# Designing a Minibinder for a DUF551 Domain-Containing Protein

The target is a DUF551 domain-containing protein from [Clostridium] leptum.

Target sequence: MTNNGWISVEDRLPEDGKYLCCFSSLGLGWCIDVLSYASDLNSVDDWEFYNEHHGGFYDLDSEYGYYEISEVAYWQPLPEPPEED

Starting binder sequence: SLLRELLNATGYIKKQAKINKEAAIAYFSKNADFDLFRKVYAELAEKYKDNPELAKLLKRLSQMSDEELLDELINNADEIIKIMRKQIKKEQ

Co-folded model of the target and the binder:
């Protein structure tokens, strides 16, 4: 089923990496941004919020904290840059 | 936690304003639920009475108008996030 390449977290979670994500943020409704996913947040260098082993979405380059998987609805792989002629 | 959710929302506003401040102001003025923000700030100010720096910040934010609050979230985001992150780290 085509949803402009969106994949529901309820269908499957990605491998560790960066993705274009659609997520809910308090008071702001639906947000779209690039977030990282880790299946074990304790494996992430410089991660400082949790000592628990669990998966989640995060962004070390901004002041975002940790997003629970339930707060992210959809993800998709980032496109490769276009090829030059 | 609700405090983490506030931190994340503040971070998103900051990031959008960093890309294009005027567009972010226009967008969030129309689309952000400032009444919800103020209600949550007030609730958490009471919850975090034992952290005076955080409680004072939250009470101040809870009393702002829509325009004042958005301006504060954009122009003072770093300090707001710093104070909230400090409390979140203590709760680990």

Every structure and every effect on binding described here is computed, not measured at the bench.

## 1. E5Q/L7R

Problem: Glu5 and Leu7 both lie on the binder's first helix. One replacement removes a negative charge, and the other turns a greasy side chain into a positively charged one. What happens to binding when both are made in the starting design?

Solution: The candidate is predicted to bind more tightly, and it becomes the best design so far. Glu5 rested against the target's Leu26 but sat near the target's Glu71, a like charge. Gln5 keeps the Leu26 contact and now packs against Glu71 as well. Leu7 touched the target's Tyr64; Arg7 instead forms a salt bridge with the target's Glu48 and packs against Tyr67. Binder Arg4 also pairs with Glu48, although binder Lys14 loses its salt bridge to Glu63. A likely reason is better charge matching with an acidic patch, but the two replacements can't be separated.

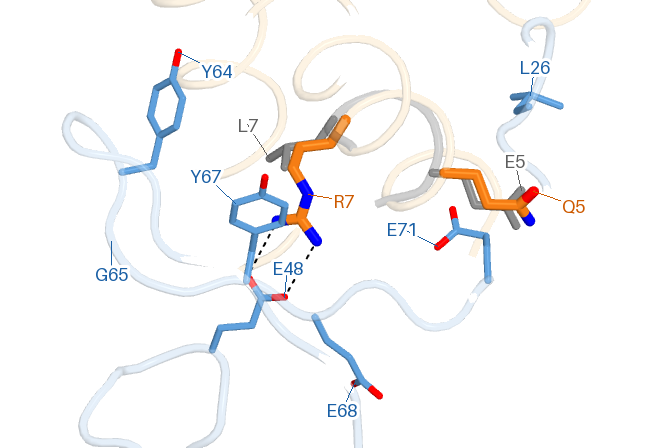
Close-up of E5Q/L7R with target residues including Leu26, Glu48, Tyr67 and Glu71; the old side chains are gray, the new ones orange and the target's residues blue. In every panel, a dashed line is a polar contact in that particular model; a bond that most other predictions lack is treated as absent in the text.

## 2. R4E/K14R

Problem: Arg4 and Lys14 are on the same first helix. One replacement reverses a charge, while the other preserves it on a different side chain. How does the pair fare?

Solution: This candidate is predicted to bind more weakly, so the best design so far stays in place. Arg4 had a salt bridge with the target's Glu48. Glu4 loses it and makes only a slight contact with Glu71, another acid. Arg14 keeps the salt bridge that Lys14 made with the target's Asp61. Elsewhere, binder Arg7 loses its own pairing with Glu48, while binder Lys89 gains one. The charge reversal at position 4 is the more probable culprit, since a negative side chain suits acidic neighbors poorly.

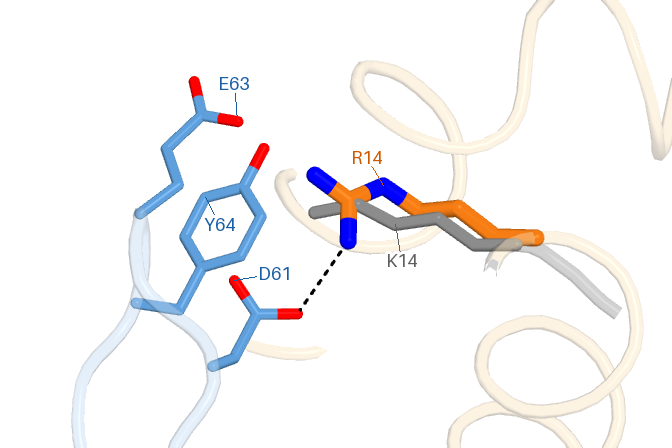
Close-up of K14R with the target's Asp61, Glu63 and Tyr64.

## 3. G11N/F37L/K82R

Problem: Gly11 is on helix 1, Phe37 on helix 3 and Lys82 on helix 5. Suppose the first gains a polar side chain, the second swaps an aromatic ring for a smaller greasy group, and the third keeps its charge. Does binding change?

Solution: The three replacements together are predicted to boost binding, and the candidate becomes the best design so far. Gly11 had no lasting contact, whereas Asn11 packs against the target's Tyr67. Leu37 holds on to the target's Gly27 but gives up Phe37's contact with Leu28. Arg82 packs against Tyr64, which Lys82 only grazed. Binder Lys18 also picks up a hydrogen bond to the target's Ser62. The added contacts at 11 and 82 may outweigh the one lost at 37, though no single replacement can claim the gain.

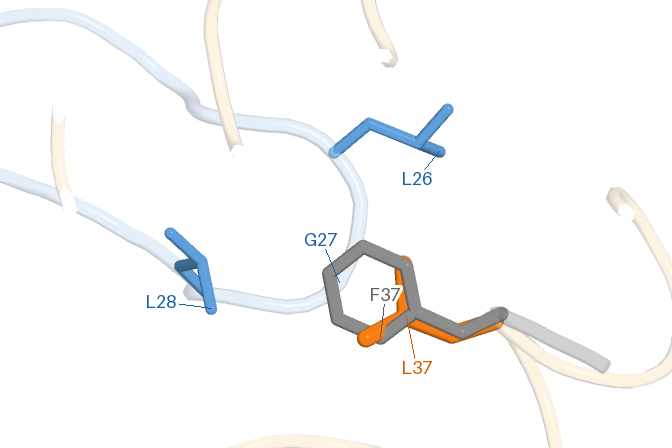
Close-up of F37L with the target's Leu26, Gly27 and Leu28.

## 4. Q5E/R7L/R82K

Problem: What if positions 5, 7 and 82 return to the residues of the starting design, while Asn11 and Leu37 stay?

Solution: Affinity is expected to be reduced by a large margin, and the candidate is set aside. Glu5 still packs against the target's Leu26 and Glu71, but its negative charge again faces that of Glu71. Leu7 makes no lasting contact, so Arg7's salt bridge with Glu48 and its packing on Tyr67 both vanish. Lys82 keeps its contact with Tyr64. Binder Arg4 moves its salt bridge from Glu48 to the target's Glu52, and binder Leu36 and Leu37 gain contact with Leu26. Those gains don't rescue the prediction, which fits the idea that charge at 5 and 7 matters.

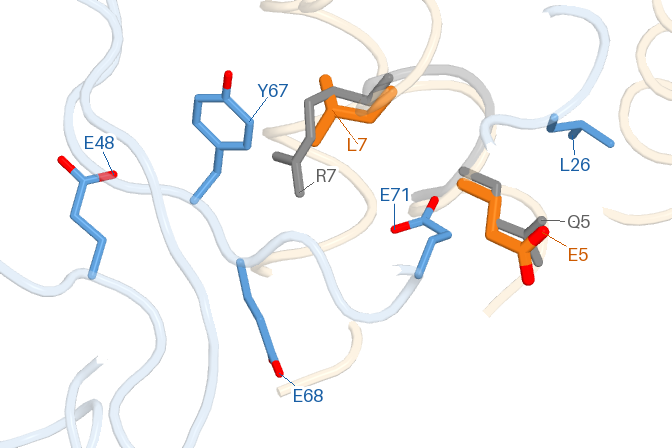
Close-up of Q5E/R7L with target residues including Leu26, Glu48, Tyr67 and Glu71.

## 5. L2F/D33T/K89R

Problem: Leu2 is near the start of helix 1, Asp33 is in a loop and Lys89 is on helix 5. Can the binder take a larger ring at 2, an uncharged side chain at 33 and a different positive one at 89?

Solution: No: the candidate is predicted to bind far more weakly and isn't carried forward. Phe2 touches the target's Leu26 as lightly as Leu2 did, and Arg89 still packs against Trp47. Thr33 keeps the backbone-to-backbone hydrogen bond with the target's Gly27 but loses the packing there. Binder Lys15 stops packing against the target's Asp33, and binder Lys18 loses its hydrogen bond to Ser62. Two new hydrogen bonds, from binder Asn11 and Tyr12, don't make up for this. The contacts only partly explain so large a drop.

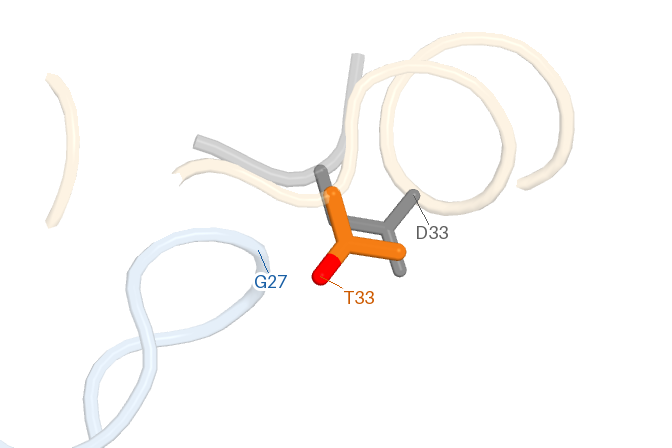
Close-up of D33T with the target's Gly27.

## 6. R7N/I81W

Problem: Position 7 can be polar without being charged, and position 81, on helix 5, can carry a large aromatic ring in place of isoleucine. Would the two replacements suit the target?

Solution: The pair is predicted to diminish binding strongly, and the best design so far is unchanged. Asn7 makes no lasting contact, where Arg7 had paired with the target's Glu48 and packed against Tyr67. Trp81 remains against Tyr64, as Ile81 was. Binder Arg85 takes up a salt bridge with Glu48, yet the prediction still falls. Asparagine is shorter and neutral, which may be why it can't stand in for arginine, although the tryptophan could also contribute.

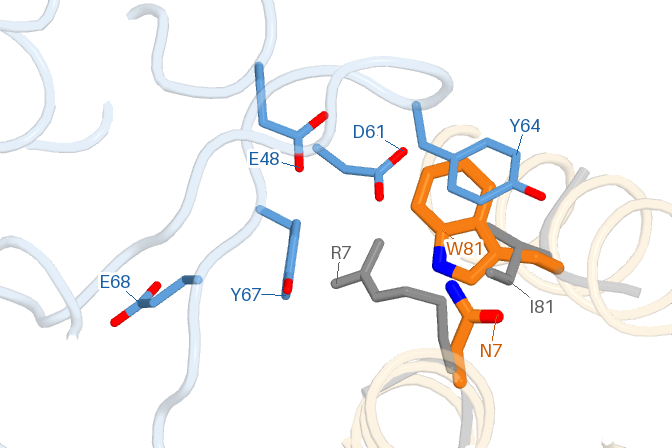
Close-up of R7N/I81W with target residues including Glu48, Asp61, Tyr64 and Tyr67.

## 7. F28M/A32Q

Problem: Phe28 is on helix 2 and Ala32 is in the loop that follows. Consider a flexible greasy side chain at 28 and a longer polar one at 32. What is the net effect?

Solution: The candidate is expected to have reduced affinity, so it is dropped. Phe28 packed against the target's Leu28, but Met28 has no lasting contact. Gln32 does gain: it hydrogen-bonds to the backbone of the target's Leu26 and packs against Gly27 and Leu28, where Ala32 made only slight contact. Meanwhile, binder Ala9 and Ile13 both lose Leu28. The weaker greasy packing around that leucine may cost more than the new polar contact returns.

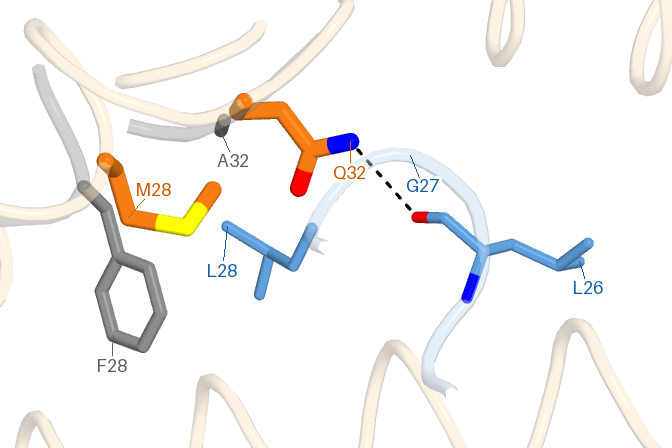
Close-up of F28M/A32Q with the target's Leu26, Gly27 and Leu28.

## 8. L2Y/A32Y

Problem: What do two tyrosines do, one near the start of helix 1 and one in the loop at position 32?

Solution: They are predicted to bind far more weakly as a pair, and the best design so far stands. Tyr2 loses Leu2's faint contact with the target's Leu26. Tyr32 looks productive on its own, with a hydrogen bond to the backbone of Leu26 and packing on Gly27 and Leu28. Around it, however, binder Ala9 and Ile13 lose Leu28, and binder Leu37 loses Gly27. Tyrosine is much larger than alanine, so it may be crowding out its neighbors.

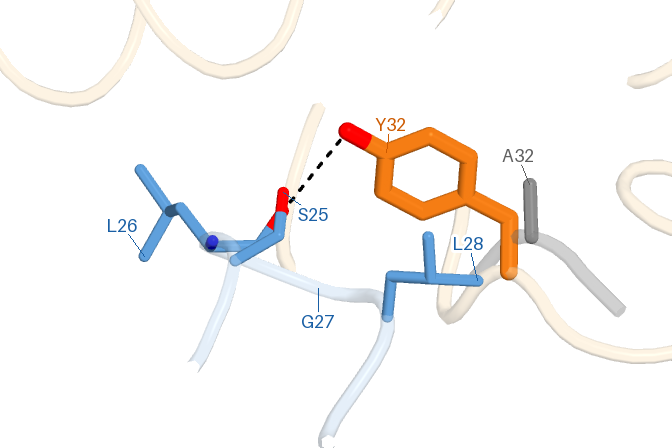
Close-up of A32Y with the target's Ser25, Leu26, Gly27 and Leu28.

## 9. R82I/K89S

Problem: Both positions are on helix 5, and both replacements remove a positive charge. Does the interface still need those charges?

Solution: The candidate is predicted to bind more weakly and goes no further. Ile82 still packs against the target's Tyr64, and Ser89 still touches Trp47, so the direct contacts survive. Binder Arg85 even gains a salt bridge with Glu48. On the other side, binder Lys15 loses packing against the target's Asp33, and binder Lys18 loses its hydrogen bond to Ser62. These shifts don't clearly explain the result, and the need for charge remains unsettled.

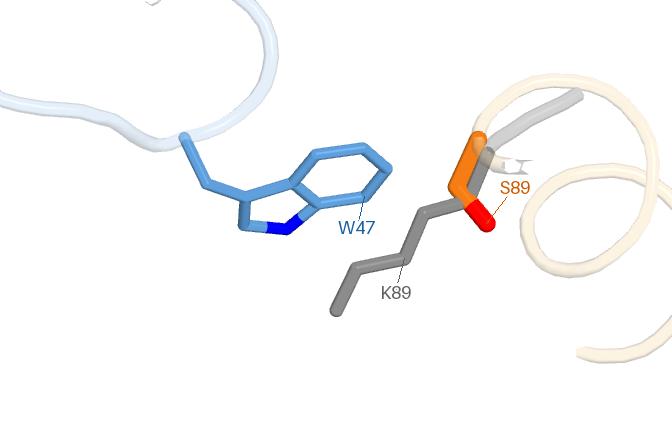
Close-up of K89S with the target's Trp47.

## 10. N11Y/D78K

Problem: Asn11 is on helix 1, and Asp78 is on helix 5, near acidic target residues. Would an aromatic ring at 11 and a reversed charge at 78 help?

Solution: Binding is predicted to diminish sharply, so neither replacement is kept. This is surprising, because Tyr11 gains a hydrogen bond to the target's Asp59 and packs against Asp59, Asp61, Tyr64 and Tyr67. Lys78 removes the like-charge clash with Asp61 and Glu63, but the backbone hydrogen bond from position 78 to Tyr64 is lost. Binder Lys18 gains salt bridges with Asp61 and Glu63, while binder Lys14 gives up its own with Asp61. The contacts don't account for the fall; more of them need not mean a better prediction.

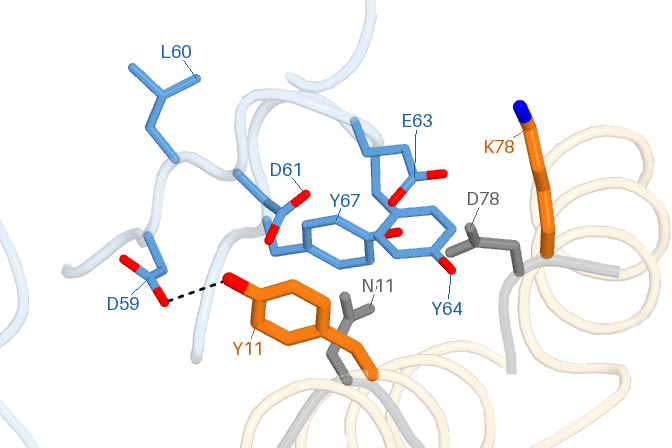
Close-up of N11Y/D78K with target residues including Asp59, Asp61, Glu63, Tyr64 and Tyr67.

## 11. Q5N/I81T

Problem: Position 5 can hold a shorter amide, and position 81 a smaller, more polar side chain. What follows?

Solution: The candidate is predicted to bind more tightly and becomes the best design so far. Asn5 keeps Gln5's contacts with the target's Leu26 and Glu71, and Thr81 stays against Tyr64 as Ile81 did. The visible change is nearby: binder Arg7 now hydrogen-bonds to Tyr64 and packs against it, in addition to its earlier contacts. Some contacts go, including binder Lys18's hydrogen bond to Ser62 and binder Arg82's packing on Tyr64. The smaller side chains may let neighbors settle better, but which replacement matters more is unknown.

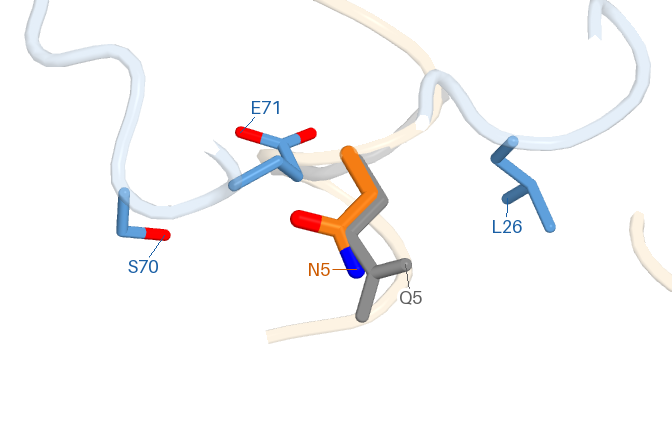
Close-up of Q5N with the target's Leu26, Ser70 and Glu71.

## 12. R7Q/A32M

Problem: Glutamine is longer than asparagine but just as neutral. Can it serve at position 7, with methionine at loop position 32?

Solution: The pair is expected to reduce affinity greatly, and it is rejected. Gln7 still packs against the target's Tyr64, but Arg7's salt bridge with Glu48, its hydrogen bond to Tyr64 and its packing on Tyr67 are gone. Met32 gains packing on Leu28. Binder Arg85 and Lys89 form salt bridges with Glu48, while binder Arg4 loses its own. The missing positive charge at 7 is a plausible cause, with Met32 a possible accomplice.

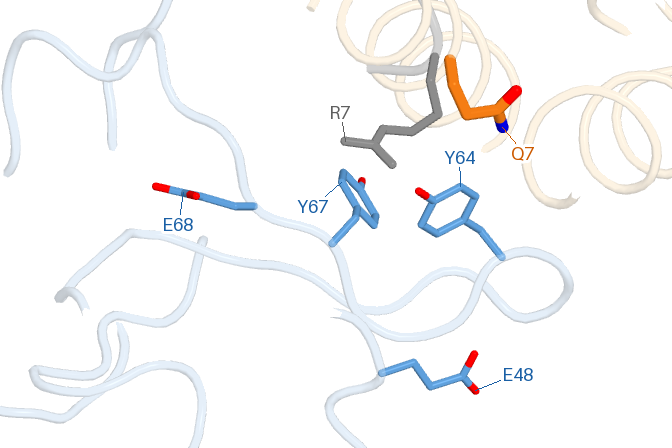
Close-up of R7Q with the target's Glu48, Tyr64, Tyr67 and Glu68.

## 13. Y12I/I88H

Problem: Tyr12 is on helix 1 and Ile88 on helix 5. What if the first becomes purely greasy and the second polar?

Solution: The candidate is predicted to bind far more weakly, leaving the best design so far as it was. Tyr12 packed against the target's Phe23, Leu28, Cys31 and Asp33 and hydrogen-bonded to the backbone of Ile32. Ile12 retains only Phe23 and Leu28. His88 makes slight contact with Trp47 and Glu48, where Ile88 packed firmly on Trp47. Isoleucine has neither an aromatic ring nor a polar group, which probably explains the losses at 12, but the share due to position 88 is unclear.

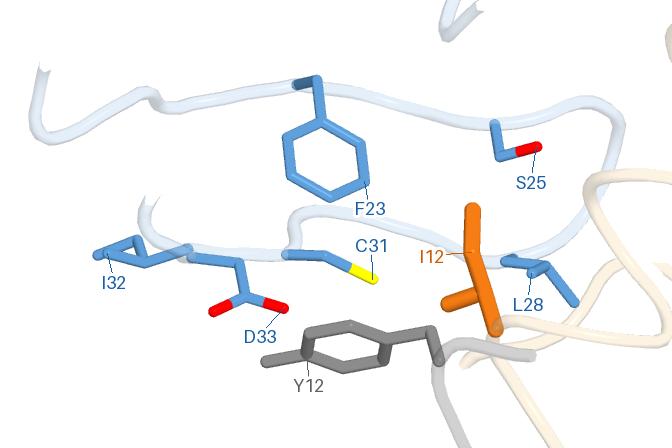
Close-up of Y12I with target residues including Phe23, Leu28, Cys31, Ile32 and Asp33.

## 14. K14R/K18E/D33E

Problem: Two of these replacements preserve charge, at helix position 14 and loop position 33. The third reverses it, at helix position 18. Is the set tolerated?

Solution: It is predicted to diminish binding by a wide margin, and nothing is carried forward. Arg14 keeps the salt bridge with the target's Asp61 but not the packing. Glu18 loses Lys18's slight contact with Ser62. Glu33 loses both the backbone-to-backbone hydrogen bond and the packing that Asp33 had with the target's Gly27, and rests on Leu28 instead. Since glutamate has the same charge as aspartate, its extra length may be what fits badly, though the reversal at 18 could also hurt.

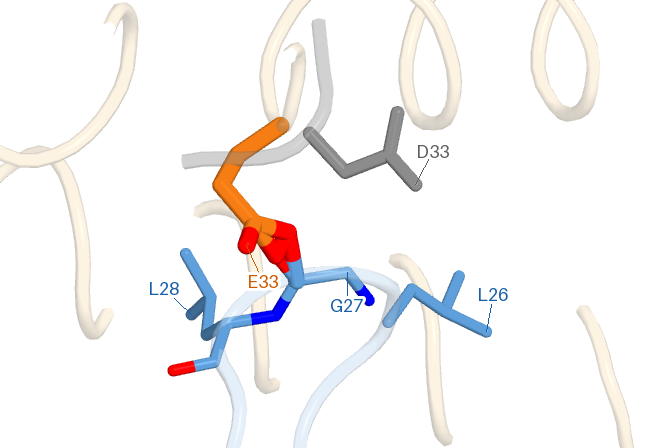
Close-up of D33E with the target's Leu26, Gly27 and Leu28.

## 15. L6A/K15L/R85H

Problem: Leu6 and Lys15 are on helix 1, and Arg85 is on helix 5. How does the binder respond to a trimmed side chain, a lost charge and a ring in place of arginine?

Solution: The candidate is predicted to bind much more weakly, and the model no longer places it reliably on the target, so its new contacts can't be read. Only the old ones are informative. Leu6 packed against the target's Leu26, Lys15 formed salt bridges with the target's Asp33 and Asp59, and Arg85 packed on Trp47 and Tyr64 and hydrogen-bonded to the backbone of Tyr64. Leucine can't form Lys15's salt bridges, which may contribute, but the damage can't be divided among the three.

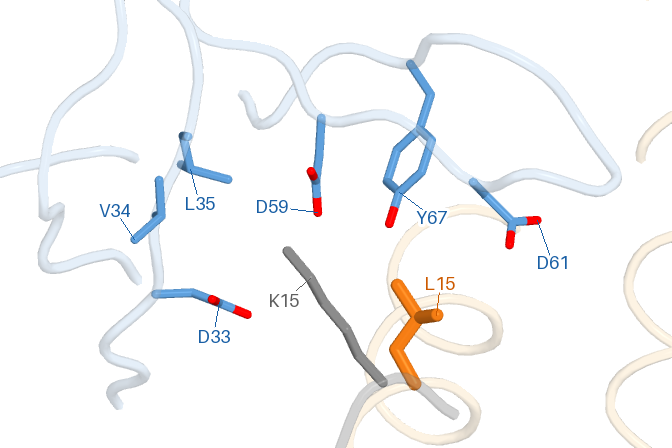
Close-up of K15L with target residues including Asp33, Asp59 and Tyr67.

## 16. L6F/A9F

Problem: Positions 6 and 9 are both on helix 1. If greasy contact is useful there, are two phenylalanines better?

Solution: Binding is predicted to weaken greatly, so Leu6 and Ala9 remain. Phe6 still packs against the target's Leu26, and Phe9 still packs against Leu28. Binder Ile13, however, loses Leu28, and binder Asn5 exchanges its packing on Glu71 for a hydrogen bond. Phenylalanine is bulkier than either original residue, so crowding is a reasonable guess; the surviving contacts alone would not reveal it.

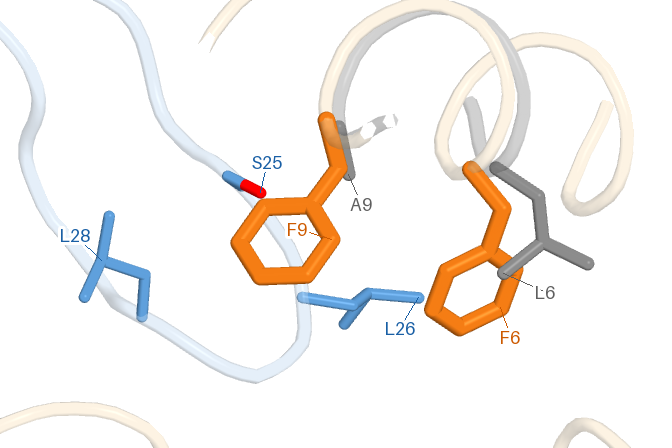
Close-up of L6F/A9F with the target's Ser25, Leu26 and Leu28.

## 17. R4I/L6A/K15R

Problem: Again on helix 1, what if position 4 becomes greasy, position 6 shrinks and position 15 keeps its charge as arginine?

Solution: The candidate is expected to have far lower affinity, and the best design so far holds. Ile4 has no lasting contact, so Arg4's salt bridge with the target's Glu48 is lost. Ala6 only brushes Leu26, where Leu6 packed well. Arg15 preserves all of Lys15's contacts with the target's Asp33 and Asp59. The losses at 4 and 6 are therefore the likelier causes, one of charge and one of greasy surface.

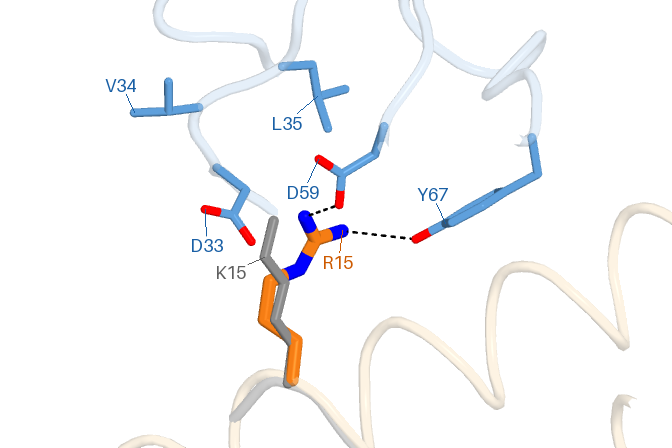
Close-up of K15R with target residues including Asp33, Asp59 and Tyr67.

## The best design overall

The best design is the E5N/L7R/G11N/F37L/I81T/K82R version of the starting binder, completed by the Q5N/I81T candidate. It is predicted to bind far more tightly than the start.

Final binder sequence: SLLRNLRNATNYIKKQAKINKEAAIAYFSKNADFDLLRKVYAELAEKYKDNPELAKLLKRLSQMSDEELLDELINNADEITRIMRKQIKKEQ

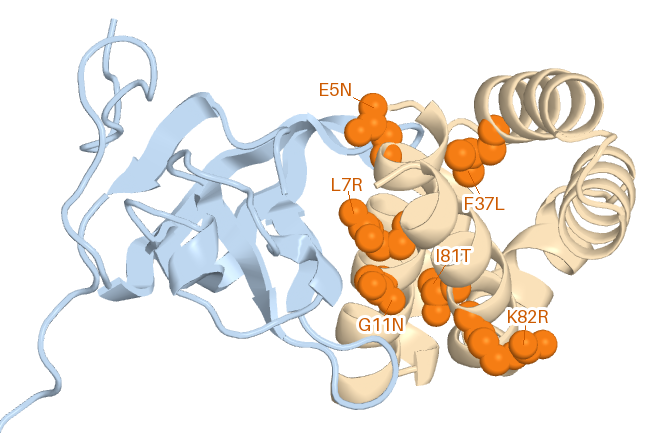
The whole final complex, with the target in pale blue, the binder in pale orange and the side chains that differ from the start as orange spheres.

## What this target wants from a binder

The predictions favor positive charge facing the target's acids. Arg7 is the clearest case: leucine, asparagine and glutamine each appear there only in weaker candidates, always with other replacements. Arg4 also pairs with Glu48, and neither glutamate nor isoleucine fares well in its place. Lys14 and Lys15 face Asp61, Asp33 and Asp59; arginine keeps those salt bridges but has not appeared in a better candidate. At position 5, near Glu71, a neutral amide is favored over glutamate.

The greasy center calls for fitted side chains. Leu6 meets Leu26, while Ala9, Ile13 and Phe28 meet Leu28. Both smaller and larger replacements at 6 accompany losses. Tyr12 appears to need both its ring and its polar group. Asp33 seems best left alone beside Gly27, and Ala32 best left small, since three larger residues there all came with weaker predictions despite added contacts.

Avoid, then, negative charge near Glu48 and Glu71, extra bulk around Leu26 and Leu28, and judging a replacement by its own contacts alone. Because the replacements came in groups, these remain leanings, not proven rules.